The target is bacterial 2-C-methyl-D-erythritol 2,4-cyclodiphosphate synthase.

Target sequence: MGYDIHRLVEGRPLILGGVTIPYERGLLGHSDADALAHAITDALLGALALGDIGTHFPDTDPQWAGADSLTLLHQTVALVASRGFEVVNVDASILAERPKLMPYIQSMRERLAAVLRLPCDAVSVKAKTNEGQDAVGRREAIAVHAVVLVAQRSETVDATAHT

Starting minibinder sequence: GRVGEFSSARFRKRFSPDERAAILRALLKVLEAPRSSTERIGLSDGRPVAIASNFLASDNPNLPVAAVLEAAREDFFRVR

Here is the predicted structure of the unmutated complex.
């Protein structure tokens, strides 16, 4: 069972927010292990009490075989919309000692904003080190914290047509 | 930081000052929780809003929960 913290291992690409980052190691996981996309997906599901990513995208469902984490996030945004809600803001912190992530932050924001259907200024991503402490500080893992704000949409069209 | 982004033009246009204050209080509760958490509140017209975190609360004994929470709270309060 995975944690929101993901281990860094050789032989895998490092992908965060849909951006492939040059590095000798990548995150261990069943999918492309995009910890940033996963944290946001789980936060959205939690916001509406819809369970977690494993409930909605089980490894055994062939529909999701080979899907990247931004595809799963896209489906989650569609689910949020189907419940009459919209995403308003996303705010995430990546704890990583290495590699330096600052050159990639804007690209992550752009990729995430497109999937979330938000302007970039509503998607915040910040990287911090853990000052050499624990698994993150030992360069063994990357940790992600995500906060989302969702709100019920204003009724503007045929919401009753599908009940 | 993070509070400034929640007080963006989009956020300010969407919510009244009283609604923004309620949302920020809910955000503080979410940030203070030791694990992933959700706060649900009603807008002035009764429509629901939710703030949720996915946070690194796990069984991993090396997880730096206190440091992550402190960093997140620091980032969220800097803009004031």

All structures and binding effects described here are computed predictions, not measurements.

## Mutant 1: N54E

If N54E is introduced, the predicted verdict for binding is no real change. In the binder's second strand, Asn54 lies against target Ala39, Asp42 and Ala43 and pairs its backbone with target Ala146. Glutamate preserves all of this, and its negative charge near Asp42 appears tolerated. The starting design remains the incumbent, the best so far.

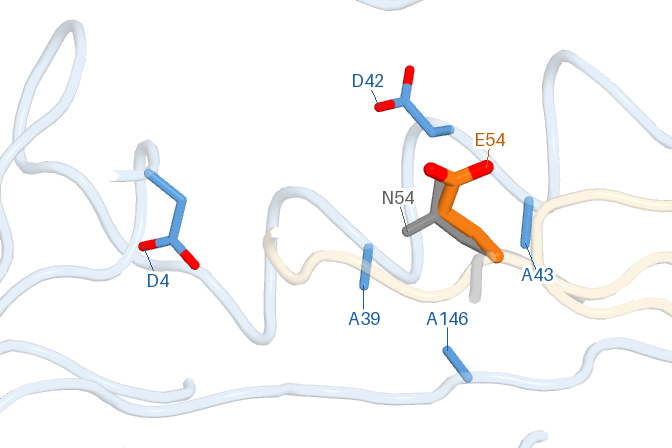
N54E near target Ala39, Asp42, Ala43 and Ala146, with the old side chain gray, the new one orange and target residues blue. Here and below, any dashes link polar atoms that lie close in one sampled model; the text counts only contacts that most of the models share.

## Mutant 2: D59P

On this prediction, D59P would leave binding much the same. Binder Asp59 sits in a loop and only grazes target Tyr3, while proline makes no lasting contact. There is probably little to lose here.

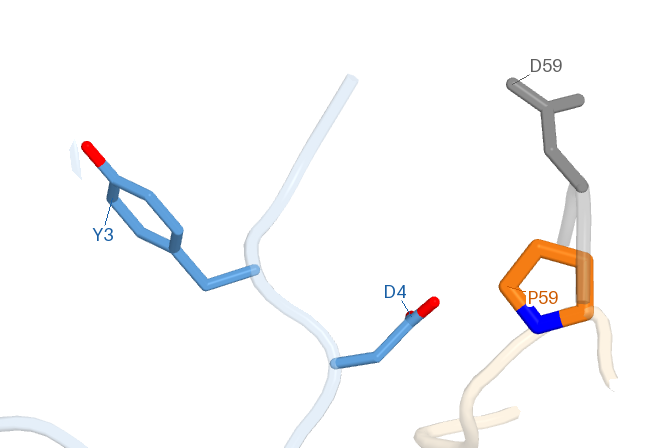
D59P, with target Tyr3 and Asp4.

## Mutant 3: L63V

If L63V goes ahead, the incumbent is expected to be matched as a binder. The loop leucine has no consistent target partner, and the smaller valine merely brushes target Asp134 and Ala143. Neither seems to bury enough surface against the target to matter.

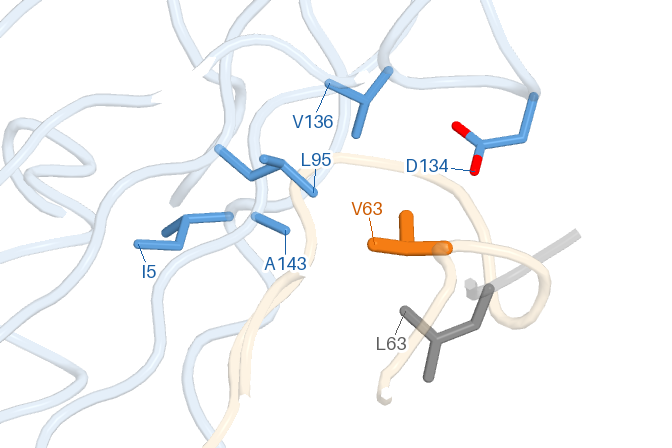
L63V, with target Leu95, Asp134, Val136 and Ala143.

## Mutant 4: S53I

With S53I present, the binder's modelled hold loosens drastically. Ser53, in its second strand, lightly touches target Ala43, His145, Ala146 and Val147. The mutant cannot be placed reliably, so its contacts are unknown. A bulky, branched side chain may simply not fit where the two chains pair.

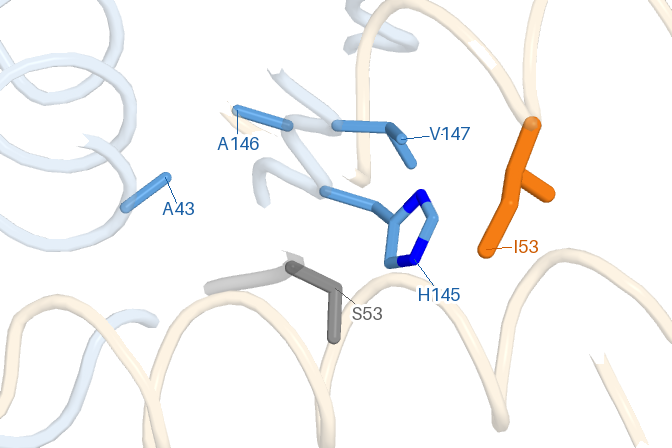
S53I laid onto the earlier design's pose, beside target Ala43, His145, Ala146 and Val147.

## Mutant 5: P64N

For P64N, the computed verdict is essentially unchanged binding. Binder Pro64, in a loop, has no persistent target contact, whereas asparagine hydrogen-bonds through its backbone to target Asp134. A new bond need not pay, perhaps because it only replaces one with water.

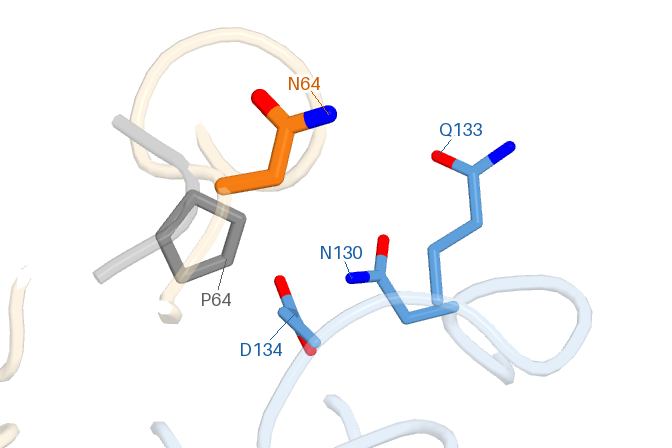
P64N, with target Asn130, Gln133 and Asp134.

## Mutant 6: R40L

R40L would, by this prediction, make binding weaker. From the binder's first strand, Arg40 hydrogen-bonds to the backbone of target Gly46 and Ala47, near the end of a helix. Leucine's side chain cannot donate hydrogen bonds and loses steady contact, which probably explains the decline. Arg40 stays.

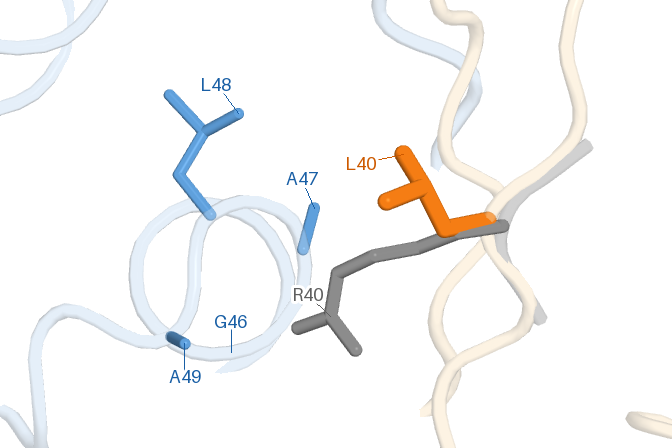
R40L, with target Gly46, Ala47, Leu48 and Ala49.

## Mutant 7: L31Y

If L31Y goes ahead, the incumbent is predicted to be outperformed as a binder. Leu31, in the binder's third helix, scarcely reaches target His145 and Val147. Tyrosine rests against both and hydrogen-bonds to target Asp91. A ring tipped with a hydroxyl seems well suited to a patch offering both packing surface and a carboxylate. L31Y is carried forward in the new incumbent.

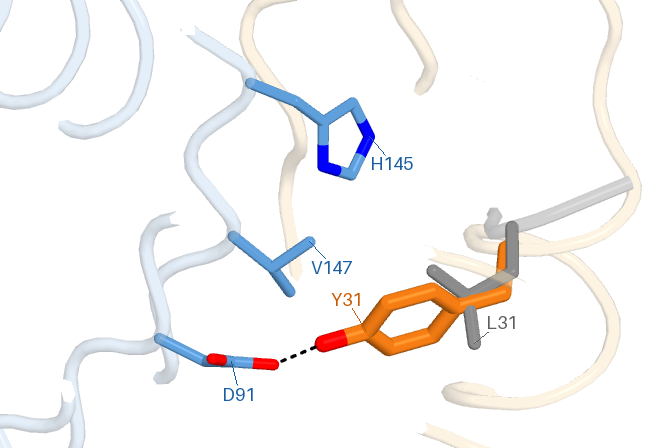
L31Y, with target Asp91, His145 and Val147.

## Mutant 8: N54Y

Provided N54Y is present, the binder's predicted grip stays about level. Like asparagine, tyrosine meets target Ala39, Asp42 and Ala43 and keeps the backbone bond to target Ala146. The ring fits this strand position but finds no new partner, and it is not retained.

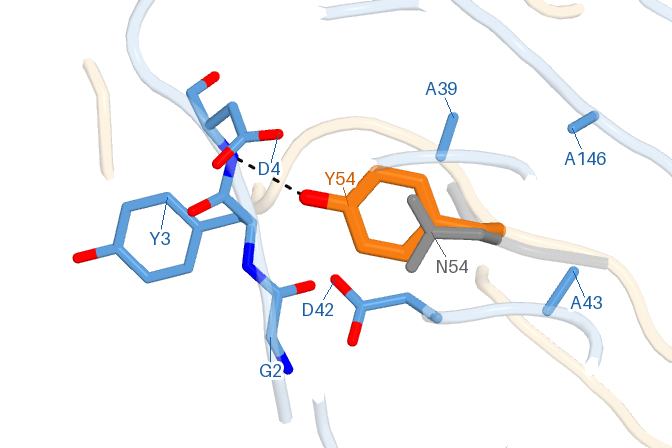
N54Y, with target Ala39, Asp42, Ala43 and Ala146.

## Mutant 9: L56F

If L56F is introduced, the predicted verdict for binding is improvement. In the incumbent, Leu56 of the second strand leans on target Gly2 and Tyr3. Phenylalanine instead settles against target His6, Leu27 and Ala35 and pairs its backbone with target Val144. Nearby, binder Ser58 gains backbone pairing with target Ile142. The larger ring plausibly fills a mostly nonpolar recess and helps the strand pairing extend. L56F joins L31Y in the incumbent.

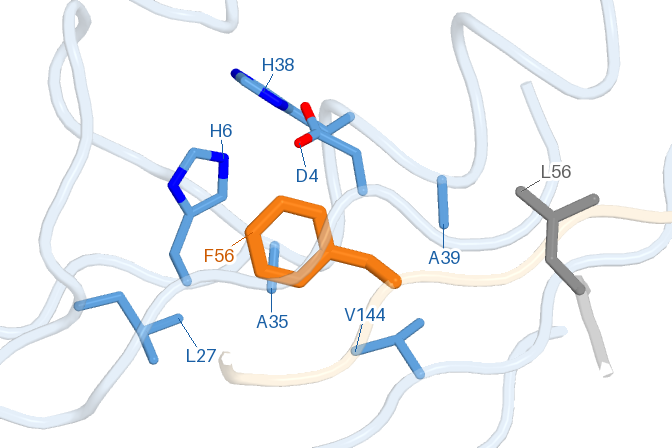
L56F, with the old binder laid onto the new pose, near target His6, Leu27, Ala35 and Val144.

## Mutant 10: E5R

As modelled, E5R would make binding little different. Glu5, in the binder's first helix, skims target Asn89, Asp121 and Ser124. Arginine is just as loosely engaged with target Asn89, Asp91, Ser124 and Lys126. Reversing a charge probably counts for little at such a glancing contact.

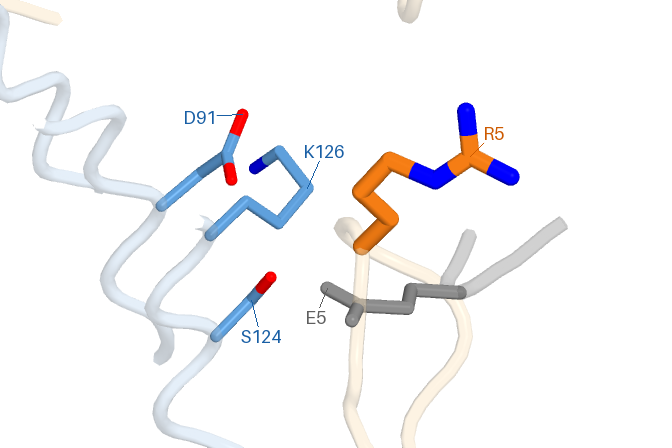
E5R, with the old binder laid onto the new pose, near target Asp91, Ser124 and Lys126.

## Mutant 11: Y31R

If Y31R goes ahead, the incumbent remains by far the better predicted binder. Binder Tyr31 gives up its hydrogen bond to target Asp91 and its packing against target His145 and Val147. Arginine could in principle form a salt bridge with that aspartate, but it makes no stable target contact. Together with the leucine result, this suggests that the site rewards tyrosine's combination of shape and polarity.

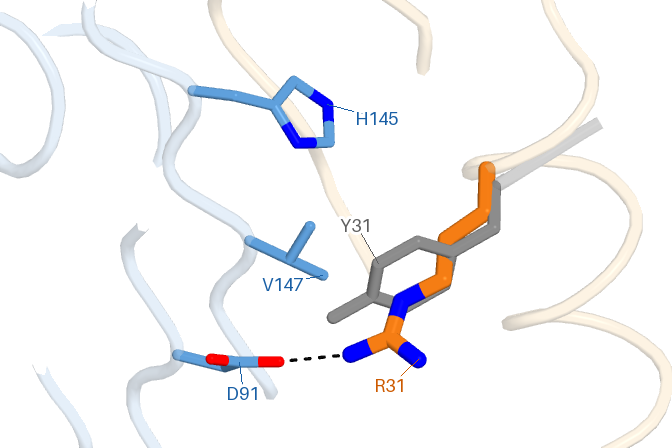
Y31R, with target Asp91, His145 and Val147.

## Mutant 12: P48R

With P48R in place, the binder's hold is expected to stay as it is. Pro48, in its second strand, sits against target Phe85 and Gln152 and pairs with the latter's backbone. Arginine keeps the Phe85 contact and the pairing, and trades packing against Gln152 for further hydrogen bonding. The preserved backbone link may matter more than the side chain.

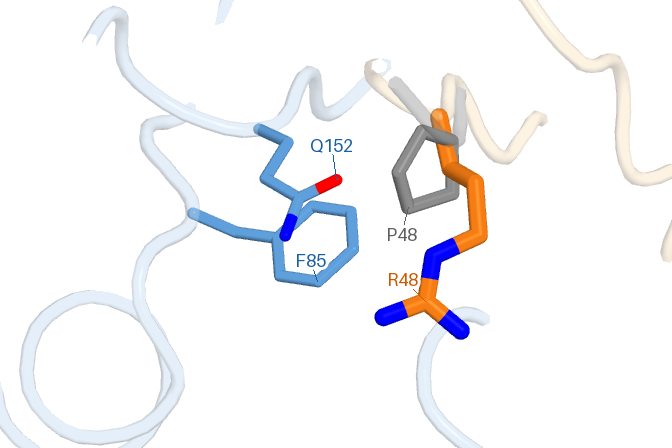
P48R, with target Phe85 and Gln152.

## Mutant 13: I51A

For I51A, the computed verdict on binding is no appreciable change. Binder Ile51, in the second strand, presses against target Leu149, while alanine only just reaches target Val148 and Leu149. Binder Ile23 now contacts that leucine, possibly making up for the lost bulk.

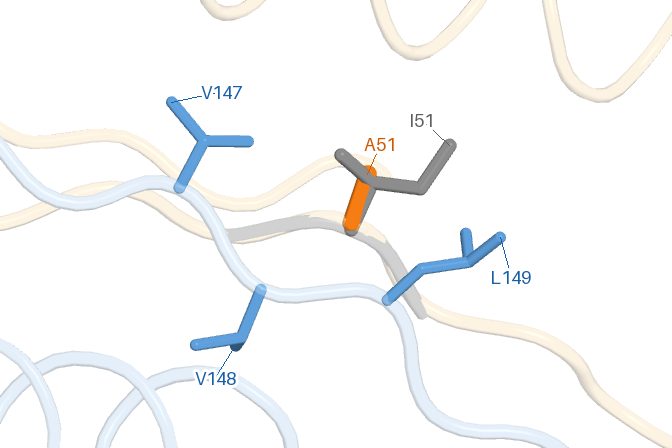
I51A, with target Val147, Val148 and Leu149.

## Mutant 14: R14N

On this prediction, R14N would leave binding about as strong. Arg14, in the binder's second helix, forms a salt bridge with target Glu86. The shorter, neutral asparagine loses it and only grazes target Glu86 and Val88. The bridge may be worth little, or new bonds from binder Glu5 and Ser8 to target Asn89 may compensate.

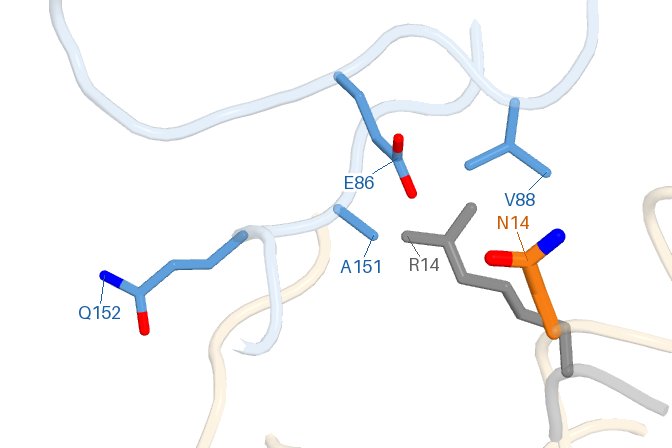
R14N, with target Glu86, Val88, Ala151 and Gln152.

## Mutant 15: N54T

If N54T goes ahead, the incumbent is predicted to be the better binder. Threonine retains asparagine's contacts with target Asp42, Ala43 and Ala146, adds hydrogen bonds to Asp42 and the Ala43 backbone, and touches target Ala39. These local contacts do not explain the decline. Elsewhere, binder Thr38 loses its packing with target Ala47, and binder Phe56 with target Leu27. Since glutamate and tyrosine are tolerated here in earlier incumbents, threonine's branch next to the backbone may be what disturbs the fit.

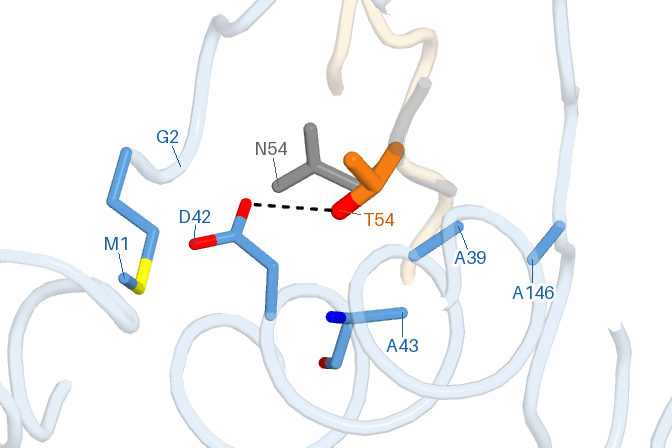
N54T, with target Ala39, Asp42, Ala43 and Ala146.

## What the target wants

The best design overall is L31Y+L56F, predicted to bind far better than the starting design.

Final sequence: GRVGEFSSARFRKRFSPDERAAILRALLKVYEAPRSSTERIGLSDGRPVAIASNFFASDNPNLPVAAVLEAAREDFFRVR

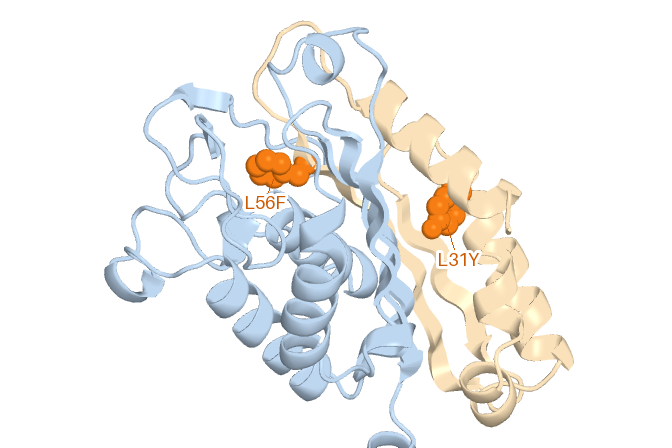
The final complex, with the target pale blue, the binder pale orange and the L31Y+L56F side chains as orange spheres.

The predictions favor a binder strand that pairs along the target's own: binder residues 48, 50, 52, 54, 56 and 58 form backbone hydrogen bonds with target Gln152, Val150, Val148, Ala146, Val144 and Ile142, respectively. Helices cover the neighboring surface, including the untested contacts of binder Phe11 with target Val88 and Leu149, and of binder Val68 with target Leu95 and His145.

Three binder side chains stand out. Position 31 does best with tyrosine, which lies against target His145 and Val147 while bonding to target Asp91. Position 56 prefers phenylalanine's large nonpolar ring beside target His6, Leu27 and Ala35. Position 40 appears to need a long hydrogen-bond donor, such as arginine, for the backbone of target Gly46 and Ala47.

The replacements tried at binder positions 5, 14, 48, 51, 59, 63 and 64 change little. The predictions argue against arginine at 31, leucine at 40, and the β-branched isoleucine at 53 and threonine at 54, where the original serine and asparagine fare better.